A patch of mostly nonpolar side chains is easy to cover and hard to cover well: greasy contact needs a close fit, and a charge in the middle of it must be answered or avoided. That is the problem posed here by the BRCT domain of BRCA1-associated RING domain protein 1 from Arabidopsis thaliana. The binder is a nanobody. Every structure and every verdict on binding below comes from computation; nothing has been measured at the bench.

Target sequence: EQTPAFTKELVLCGSALSKSDKKLMESLAVRFNATISRYWNPSVTHVIASTDEKGACTRTLKVLMGILNGKWIINAAWMKASLKASQPVDEEPFEI

Starting nanobody sequence: EVQLVESGGGLVQTGDSLRLSCAASGSKFSIYLMAWFRQAPGKQRELVARVMSDGDKDYADFAKVRFTISRDTAKQTVYLQMSSLRPEDTAVYYCAVVAGLRAYWGQGTQVTVSS

The predicted pose of the binder on its target:
């Protein structure tokens, strides 16, 4: 399906996500017509990572390249919140 | 807080070699990744090469044969050895590092390759 030229494109890259978070990402992609990339590339807009109890995430290549290229590095909770709101929510509250 | 000092740029002729250096200081965190980017006039900034703290390296296609990235962890310094330089390599070369969860950038060093 074609998207309008003015529609924000979401390219999601999961970093060390659990099986349940991977399923959540797939659901988000279908619902919001987002692209999932298994590997880092410059088109990635959001790197989605799981955090531990203290809010830390694993510093994978995906996370490091995302940081270097100024992309969103966000907690997986962003996905659940976006699905609940039926739209992608602001990223800033979930930035790691 | 992290400060990056690039050096080694200049005006050279086609076929020459140059070695760029970038020394990092002031980091309270381990430096996980060091990289070189370049930006030619009117073009987007592009990755040239990066090296991870474990020594893993990767290069842009244009750089794979002619350029070599290396780092000296004790000195917190990254190098870019450039060989067989061509006029299309003319650009400002930027050093970048990732420490903590932030990227830090140098001011850039000009490399100009004449015919």
């Amino acid at each position: 399906e074609q998207t309008p030229a003015f529609t924000k494109e979401l390219v999601l890259c999961g970093s060390a996500l659990s099986k349940s978070d991977k399923k959540l990402m797939e659901s988000l992609a279908v619902r919001f017509n987002a692209t999932i990339s298994r590997y880092w590339n410059p088109s990635v807009t959001h790197v989605i990572a799981s955090t531990d109890e203290k809010g830390a995430c694993t510093r994978t290549l995906k996370v490091l390249m995302g940081i270097l290229n100024g992309k969103w590095i966000i907690n997986a909770a962003w996905m659940k919140a976006s699905l609940k709101a039926s739209q992608p929510v602001d990223e800033e509250p979930f930035e790691i | 807080e992290v400060q990056l000092v690039e050096s080694g740029g200049g005006l050279v002729q086609t076929g020459d070699s140059l070695r760029l250096s970038c020394a990092a200081s002031g980091s309270k965190f381990s430096i996980y990744l060091m990289a070189w980017f370049r930006q030619a006039p009117g073009k987007q900034r592009e990755l040239v090469a990066r090296v991870m703290s474990d020594g893993d390296k990767d290069y842009a296609d244009f750089a794979k044969v002619r350029f070599t990235i290396s780092r000296d962890t004790a000195k917190q310094t990254v190098y870019l050895q450039m060989s067989s330089l061509r006029p299309e390599d003319t650009a400002v070369y930027y050093c970048a590092v990732v420490a903590g969860l932030r990227a830090y950038w140098g001011q850039g060093t000009q490399v100009t390759v004449s015919s």

Residues are numbered sequentially along each chain. The target's site centers on a helix carrying L61, V63, L64, M65, I67 and L68, with C57, R59 and I96 in nearby loops and I73 in a strand. In the starting model, the binder meets it with Y32 and L33 from CDR1, M52 from CDR2, V98, L101 and A103 from CDR3, and F37 and W105 from the framework. Only R59 brings a full charge to this otherwise largely nonpolar surface.

## R50S

Binder position 50 lies in CDR2. What does swapping its arginine for serine do?

Prediction: computed binding goes down sharply, and R50 stays. In the model, R50 only grazes target residues L61 and M65, while S50 finds no reliable placement. Serine is much shorter and uncharged, so it probably cannot fill the same space, though such light contacts do not account for so large a drop.

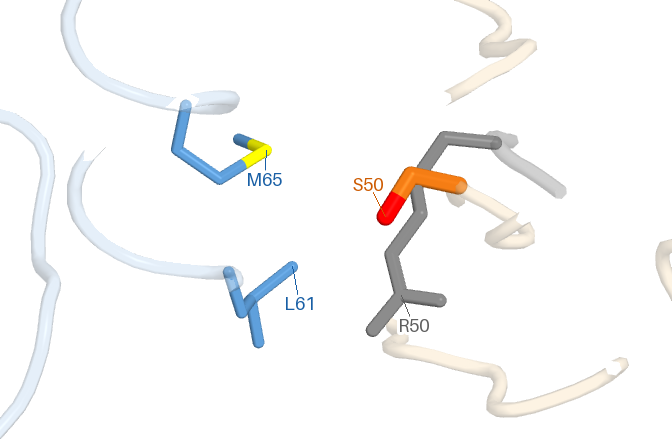
Close-up of R50S, with the old side chain gray, the new one orange and target residues L61 and M65 blue. The close-ups each come from a single predicted structure, whose polar contacts are dashed; only those that persist from model to model count as bonds in the text.

## A35D

Position 35, in CDR1, holds a small alanine. What if it becomes aspartate?

Prediction: the candidate is expected to bind far more weakly, so A35 stays. The alanine has just a light touch on the target's L68, and the model cannot place D35 with confidence. A likely reason is that aspartate puts a negative charge beside a nonpolar leucine that offers it no partner.

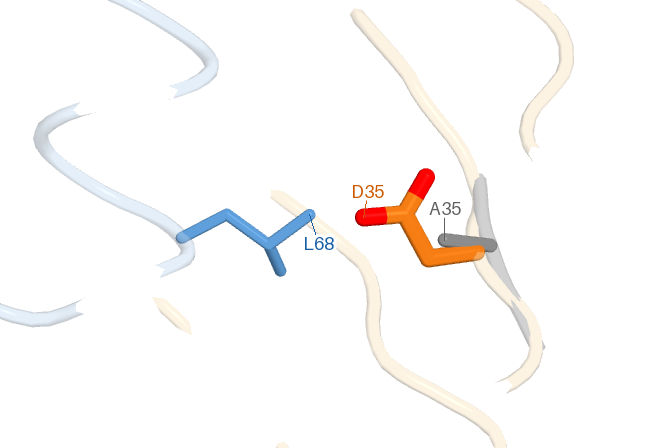
Close-up of A35D, laid onto the earlier design's pose, with target residue L68.

## L101M

CDR3 carries a leucine at position 101. How does methionine compare?

Prediction: computed binding goes up, and M101 joins the best design so far. L101 packs against the target's I67 and I96; M101 keeps both and adds V63. The backbone of the binder's G100 also gains a hydrogen bond to R59. Methionine is longer than leucine and still nonpolar, which plausibly helps it reach more of this surface.

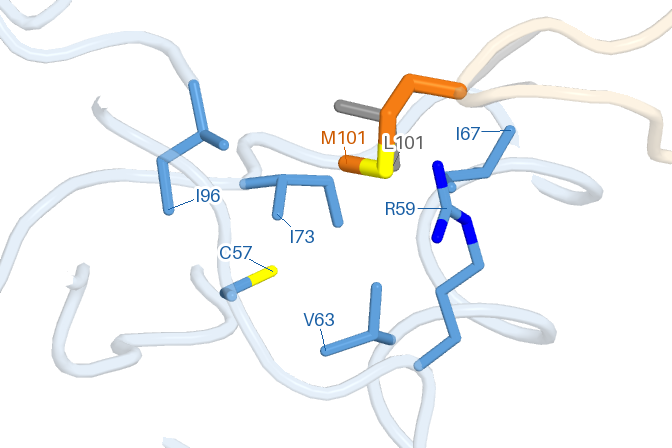
Close-up of L101M, with target residues C57, R59, V63, I67, I73 and I96.

## A103P

Further along CDR3, should alanine 103 give way to proline?

Prediction: the swap is predicted to bind more tightly and is carried forward. A103 rests on the target's I67, and P103 touches both I67 and L68. Proline's larger nonpolar side chain may cover more here. The inference is a modest one, since A103 also reached L68 in the starting model.

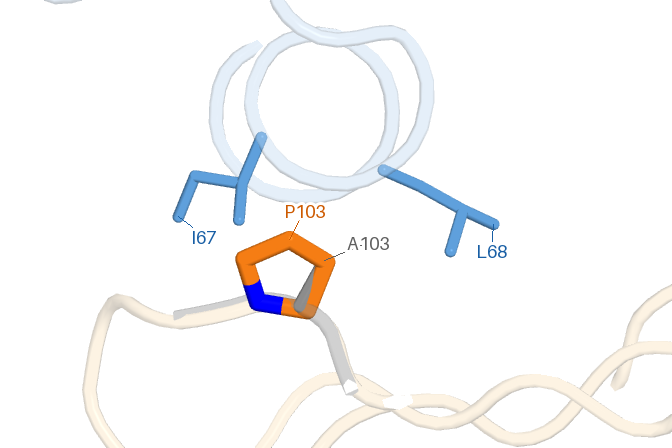
Close-up of A103P, with target residues I67 and L68.

## L33P + R50I + V98T + G100P

This candidate changes four positions at once: 33 in CDR1, 50 in CDR2, and 98 and 100 in CDR3. What becomes of the interface?

Prediction: computed binding drops steeply, and none of the four is kept. Beforehand, L33 packs on the target's L64 and L68, R50 on L61, and V98 on L64, I67 and L68, while the G100 backbone hydrogen-bonds to R59. None of the replacements settles into a dependable position. Losing so much nonpolar contact together may explain the fall, but the share of each swap cannot be separated.

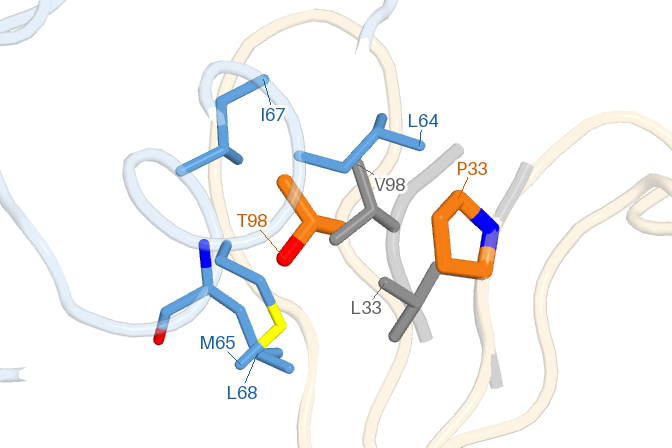
Close-up of V98T and L33P, laid onto the earlier design's pose, with target residues L64, M65, I67 and L68.

## L33F

Leucine 33 now changes alone, to phenylalanine. Does a larger nonpolar side chain suit this CDR1 position?

Prediction: it is predicted to bind much more weakly, and L33 remains. F33 keeps L64 and L68 and even adds the target's M65, while the binder's M101 loses V63. More contact at position 33 therefore does not mean a better score. Perhaps the bulky ring crowds its surroundings, but the contact list alone cannot show this.

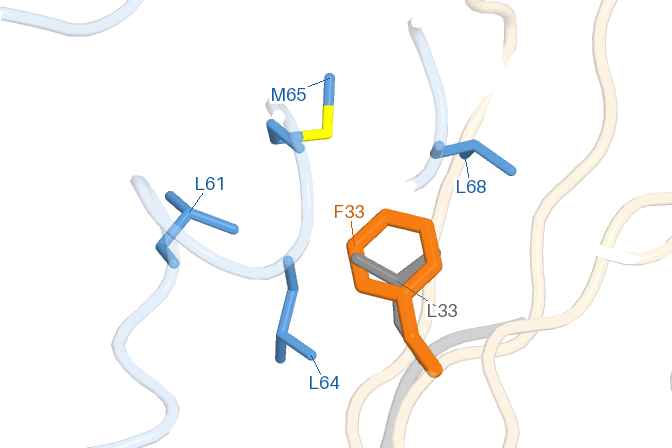
Close-up of L33F, with target residues L61, L64, M65 and L68.

## M101F

Would an aromatic ring at CDR3 position 101 serve better than methionine?

Prediction: computed binding is about level, so the best design so far keeps M101. The methionine packs on R59, V63, I67 and I96 of the target; F101 holds R59 and I67 but trades the other two for A56 and C57. The binder's Y32 also gains a hydrogen bond to R59. Both side chains are large and nonpolar, which may be why the exchange comes out even.

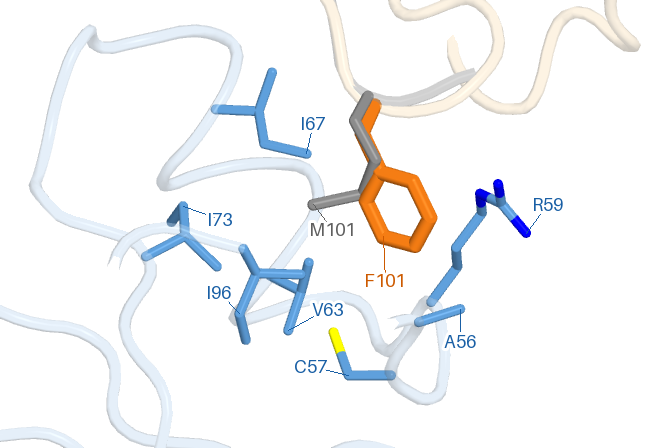
Close-up of M101F, with target residues A56, C57, R59, V63, I67, I73 and I96.

## M101E

The target's R59 is positively charged. Can a glutamate at position 101 make use of it?

Prediction: the candidate is expected to bind far more weakly, and M101 stays. E101 does form a salt bridge with R59, but the packing on V63, I67 and I96 disappears. The likely lesson is that one charge pair does not repay the loss of that nonpolar contact.

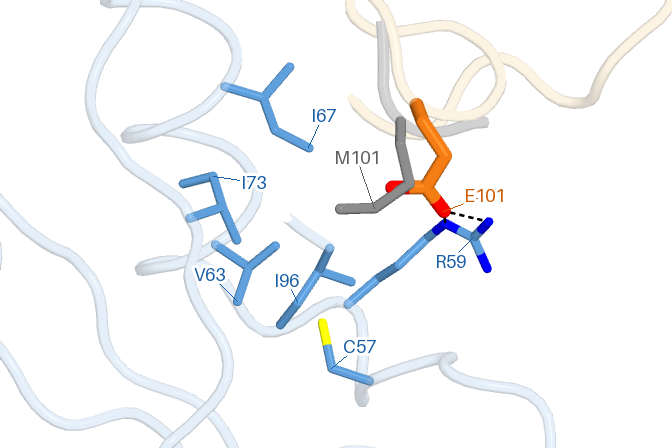
Close-up of M101E, with target residues C57, R59, V63, I67, I73 and I96.

## Y32D

Another acid is offered to R59, this time from CDR1, where aspartate replaces tyrosine 32. Does the new location matter?

Prediction: computed binding goes up, and D32 is carried forward. Y32 packs on the target's R59 and L64; D32 keeps both and adds a salt bridge with R59. The gain comes despite losing the G100 backbone hydrogen bond to R59 and M101's contact with I96. Opposite charges attract, and here the acid probably pays because the local packing survives.

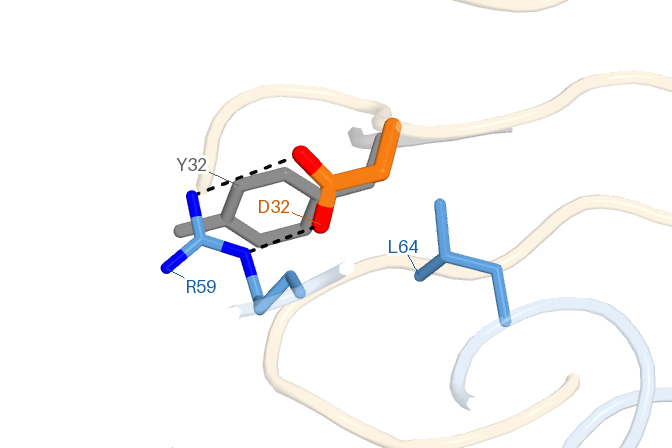
Close-up of Y32D, with target residues R59 and L64.

## V97R

Valine 97 sits in CDR3. What follows from giving it a long, positively charged side chain?

Prediction: it is predicted to bind more weakly, so V97 stays. Both V97 and R97 make only passing contact with the target's L68, so the contacts do not explain the loss. Arginine's size and charge may be harder to accommodate than a small nonpolar valine, but that is a guess.

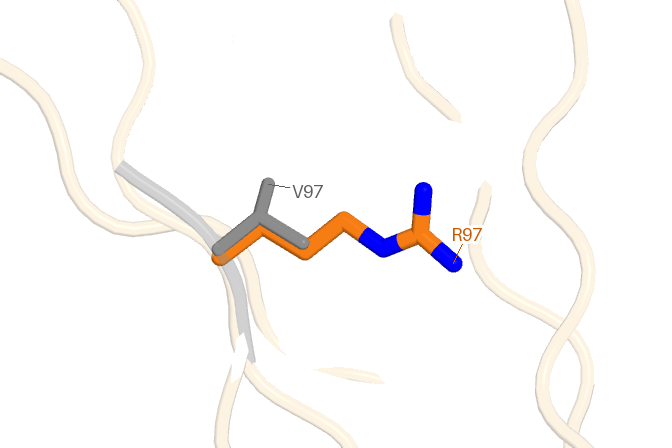
Close-up of V97R, with no target residue close enough to be drawn.

## K28T + S30G + M101L + P103A

Two swaps fall in CDR1 and two in CDR3, the latter pair restoring the starting residues. How does the combination fare?

Prediction: computed binding goes down, and all four are set aside. Neither the old nor the new residues at 28 and 30 hold a lasting contact with the target. M101 packs on R59, V63 and I67, whereas L101 has only I96. A103 still reaches I67 and L68, and the G100 backbone regains its hydrogen bond to R59. Leucine's shorter reach may contribute, though the four effects remain tangled.

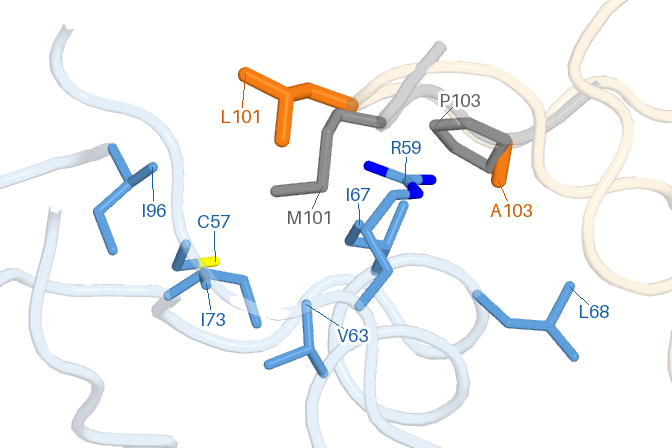
Close-up of M101L and P103A, with target residues C57, R59, V63, I67, L68, I73 and I96.

## L33I

Isoleucine has the same number of atoms as leucine but branches differently. Does position 33 notice?

Prediction: hardly; computed binding is about unchanged, and L33 stays for now. L33 packs on the target's L64 and M65, I33 on L64 and L68. Elsewhere, M101 exchanges R59 and V63 for I73 and I96, P103 lets go of L68, and the G100 backbone hydrogen-bonds to R59. Equal size and similar nonpolar character plausibly make the two interchangeable.

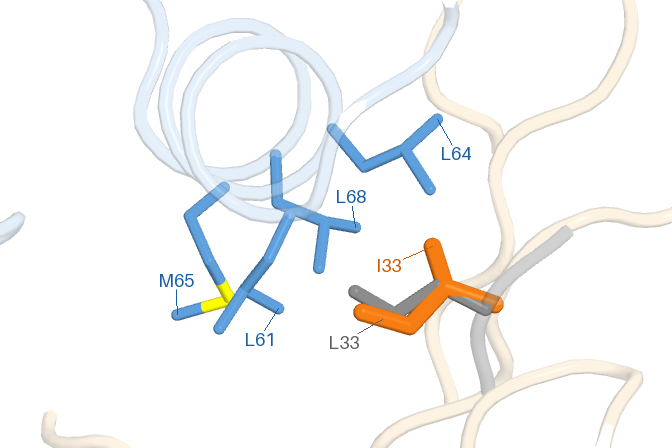
Close-up of L33I, with target residues L61, L64, M65 and L68.

## L33F, now beside D32

Phenylalanine returns to position 33, this time in a design carrying D32. Does the new neighbor alter the answer?

Prediction: no, computed binding again falls by a large margin, and L33 is retained. F33 keeps L64 and M65 and adds L68, while M101 loses its packing on the target's R59. As before, the extra contact brings no benefit, which fits the idea that the ring is too bulky here.

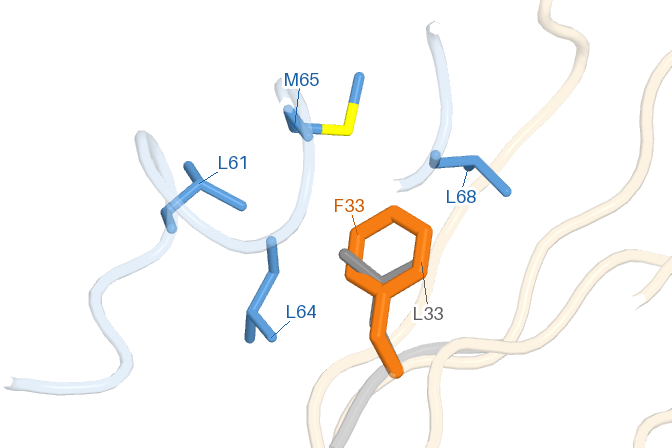
Close-up of L33F in the design carrying D32, with target residues L61, L64, M65 and L68.

## L33R

What if position 33 carries a positive charge instead?

Prediction: the candidate is expected to bind far more weakly, so L33 holds its place. The leucine's packing on L64 and M65 gives way to an arginine the model cannot place reliably. A charged side chain is probably a poor match for those nonpolar partners.

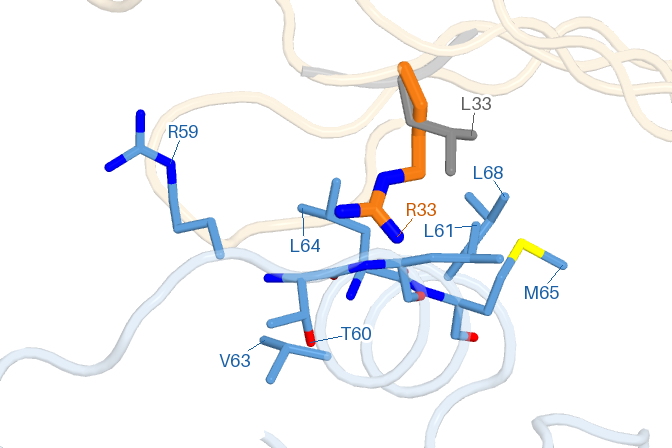
Close-up of L33R, laid onto the earlier design's pose, with target residues R59, T60, L61, V63, L64, M65 and L68.

## L33H

Histidine is smaller than arginine but still polar. Is it a workable compromise at position 33?

Prediction: computed binding plunges here too, and the leucine stays. H33 has no trustworthy placement against L64 and M65. Its polar ring likely suits this nonpolar part of the target badly.

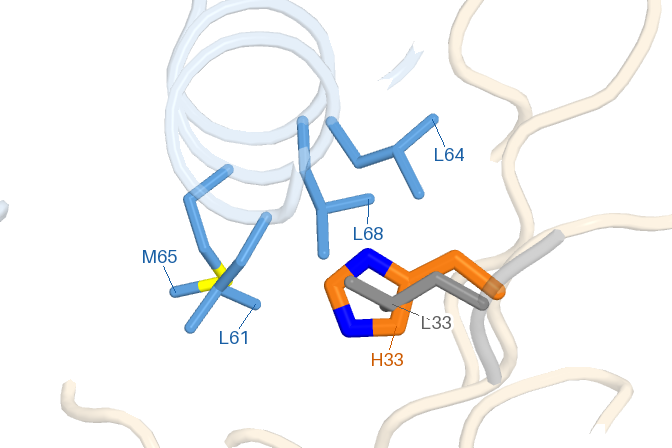
Close-up of L33H, with target residues L61, L64, M65 and L68.

## F29G + L33I + R50Y + G100R

Here two CDR1 swaps join one in CDR2 and one in CDR3. What does the group do together?

Prediction: it is predicted to bind more tightly, and all four swaps are carried forward. I33 packs on the target's L64 and L68; Y50 keeps R50's contact with L61 and adds M65. Positions 29 and 100 have no stable contact before or after. M52 loses L64, and both P103 and W105 lose L68. Tyrosine's large aromatic ring may suit L61 and M65, but no candidate tests it alone. L33I by itself made little difference, so the gain probably needs something more.

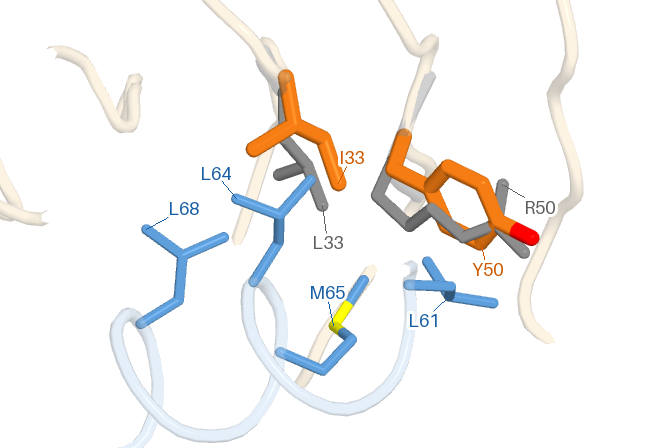
Close-up of L33I and R50Y, with target residues L61, L64, M65 and L68.

## The overall best

That last candidate is the best overall, with computed binding far above the starting design's. It carries F29G + Y32D + L33I + R50Y + G100R + L101M + A103P.

Final nanobody sequence: EVQLVESGGGLVQTGDSLRLSCAASGSKGSIDIMAWFRQAPGKQRELVAYVMSDGDKDYADFAKVRFTISRDTAKQTVYLQMSSLRPEDTAVYYCAVVARMRPYWGQGTQVTVSS

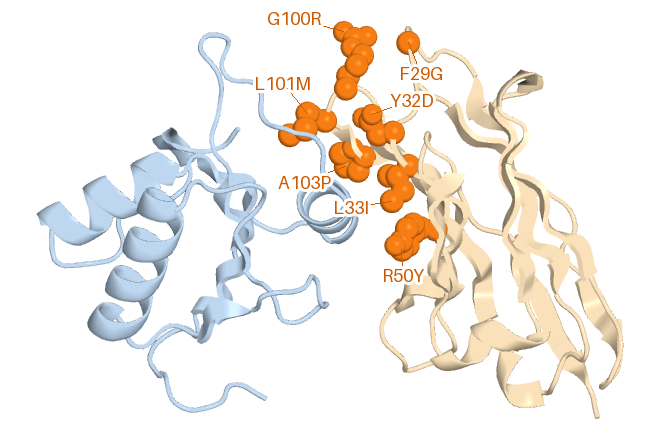
The whole final complex, with the target pale blue, the binder pale orange and the side chains that differ from the start shown as orange spheres.

## What this target wants from a binder

The predictions favor a nonpolar surface against the target's helix, plus one well-placed acid. Position 33 wants leucine or isoleucine: phenylalanine, arginine and histidine all score far worse. Position 101 wants a long or large nonpolar side chain; methionine beats leucine, phenylalanine matches it, and glutamate fails even with a salt bridge to R59. At position 32, aspartate answers that same arginine while keeping its packing.

Proline is favored at 103, and V98, unchanged in the final design, packs on L64, I67 and L68. At 50, serine is strongly disfavored, while tyrosine looks promising but was tested only in company. F37, L47 and M52 complete the modelled contact with the helix. What to avoid is a charge at 35 or 33, arginine at 97, and the assumption that more contacts always mean tighter predicted binding.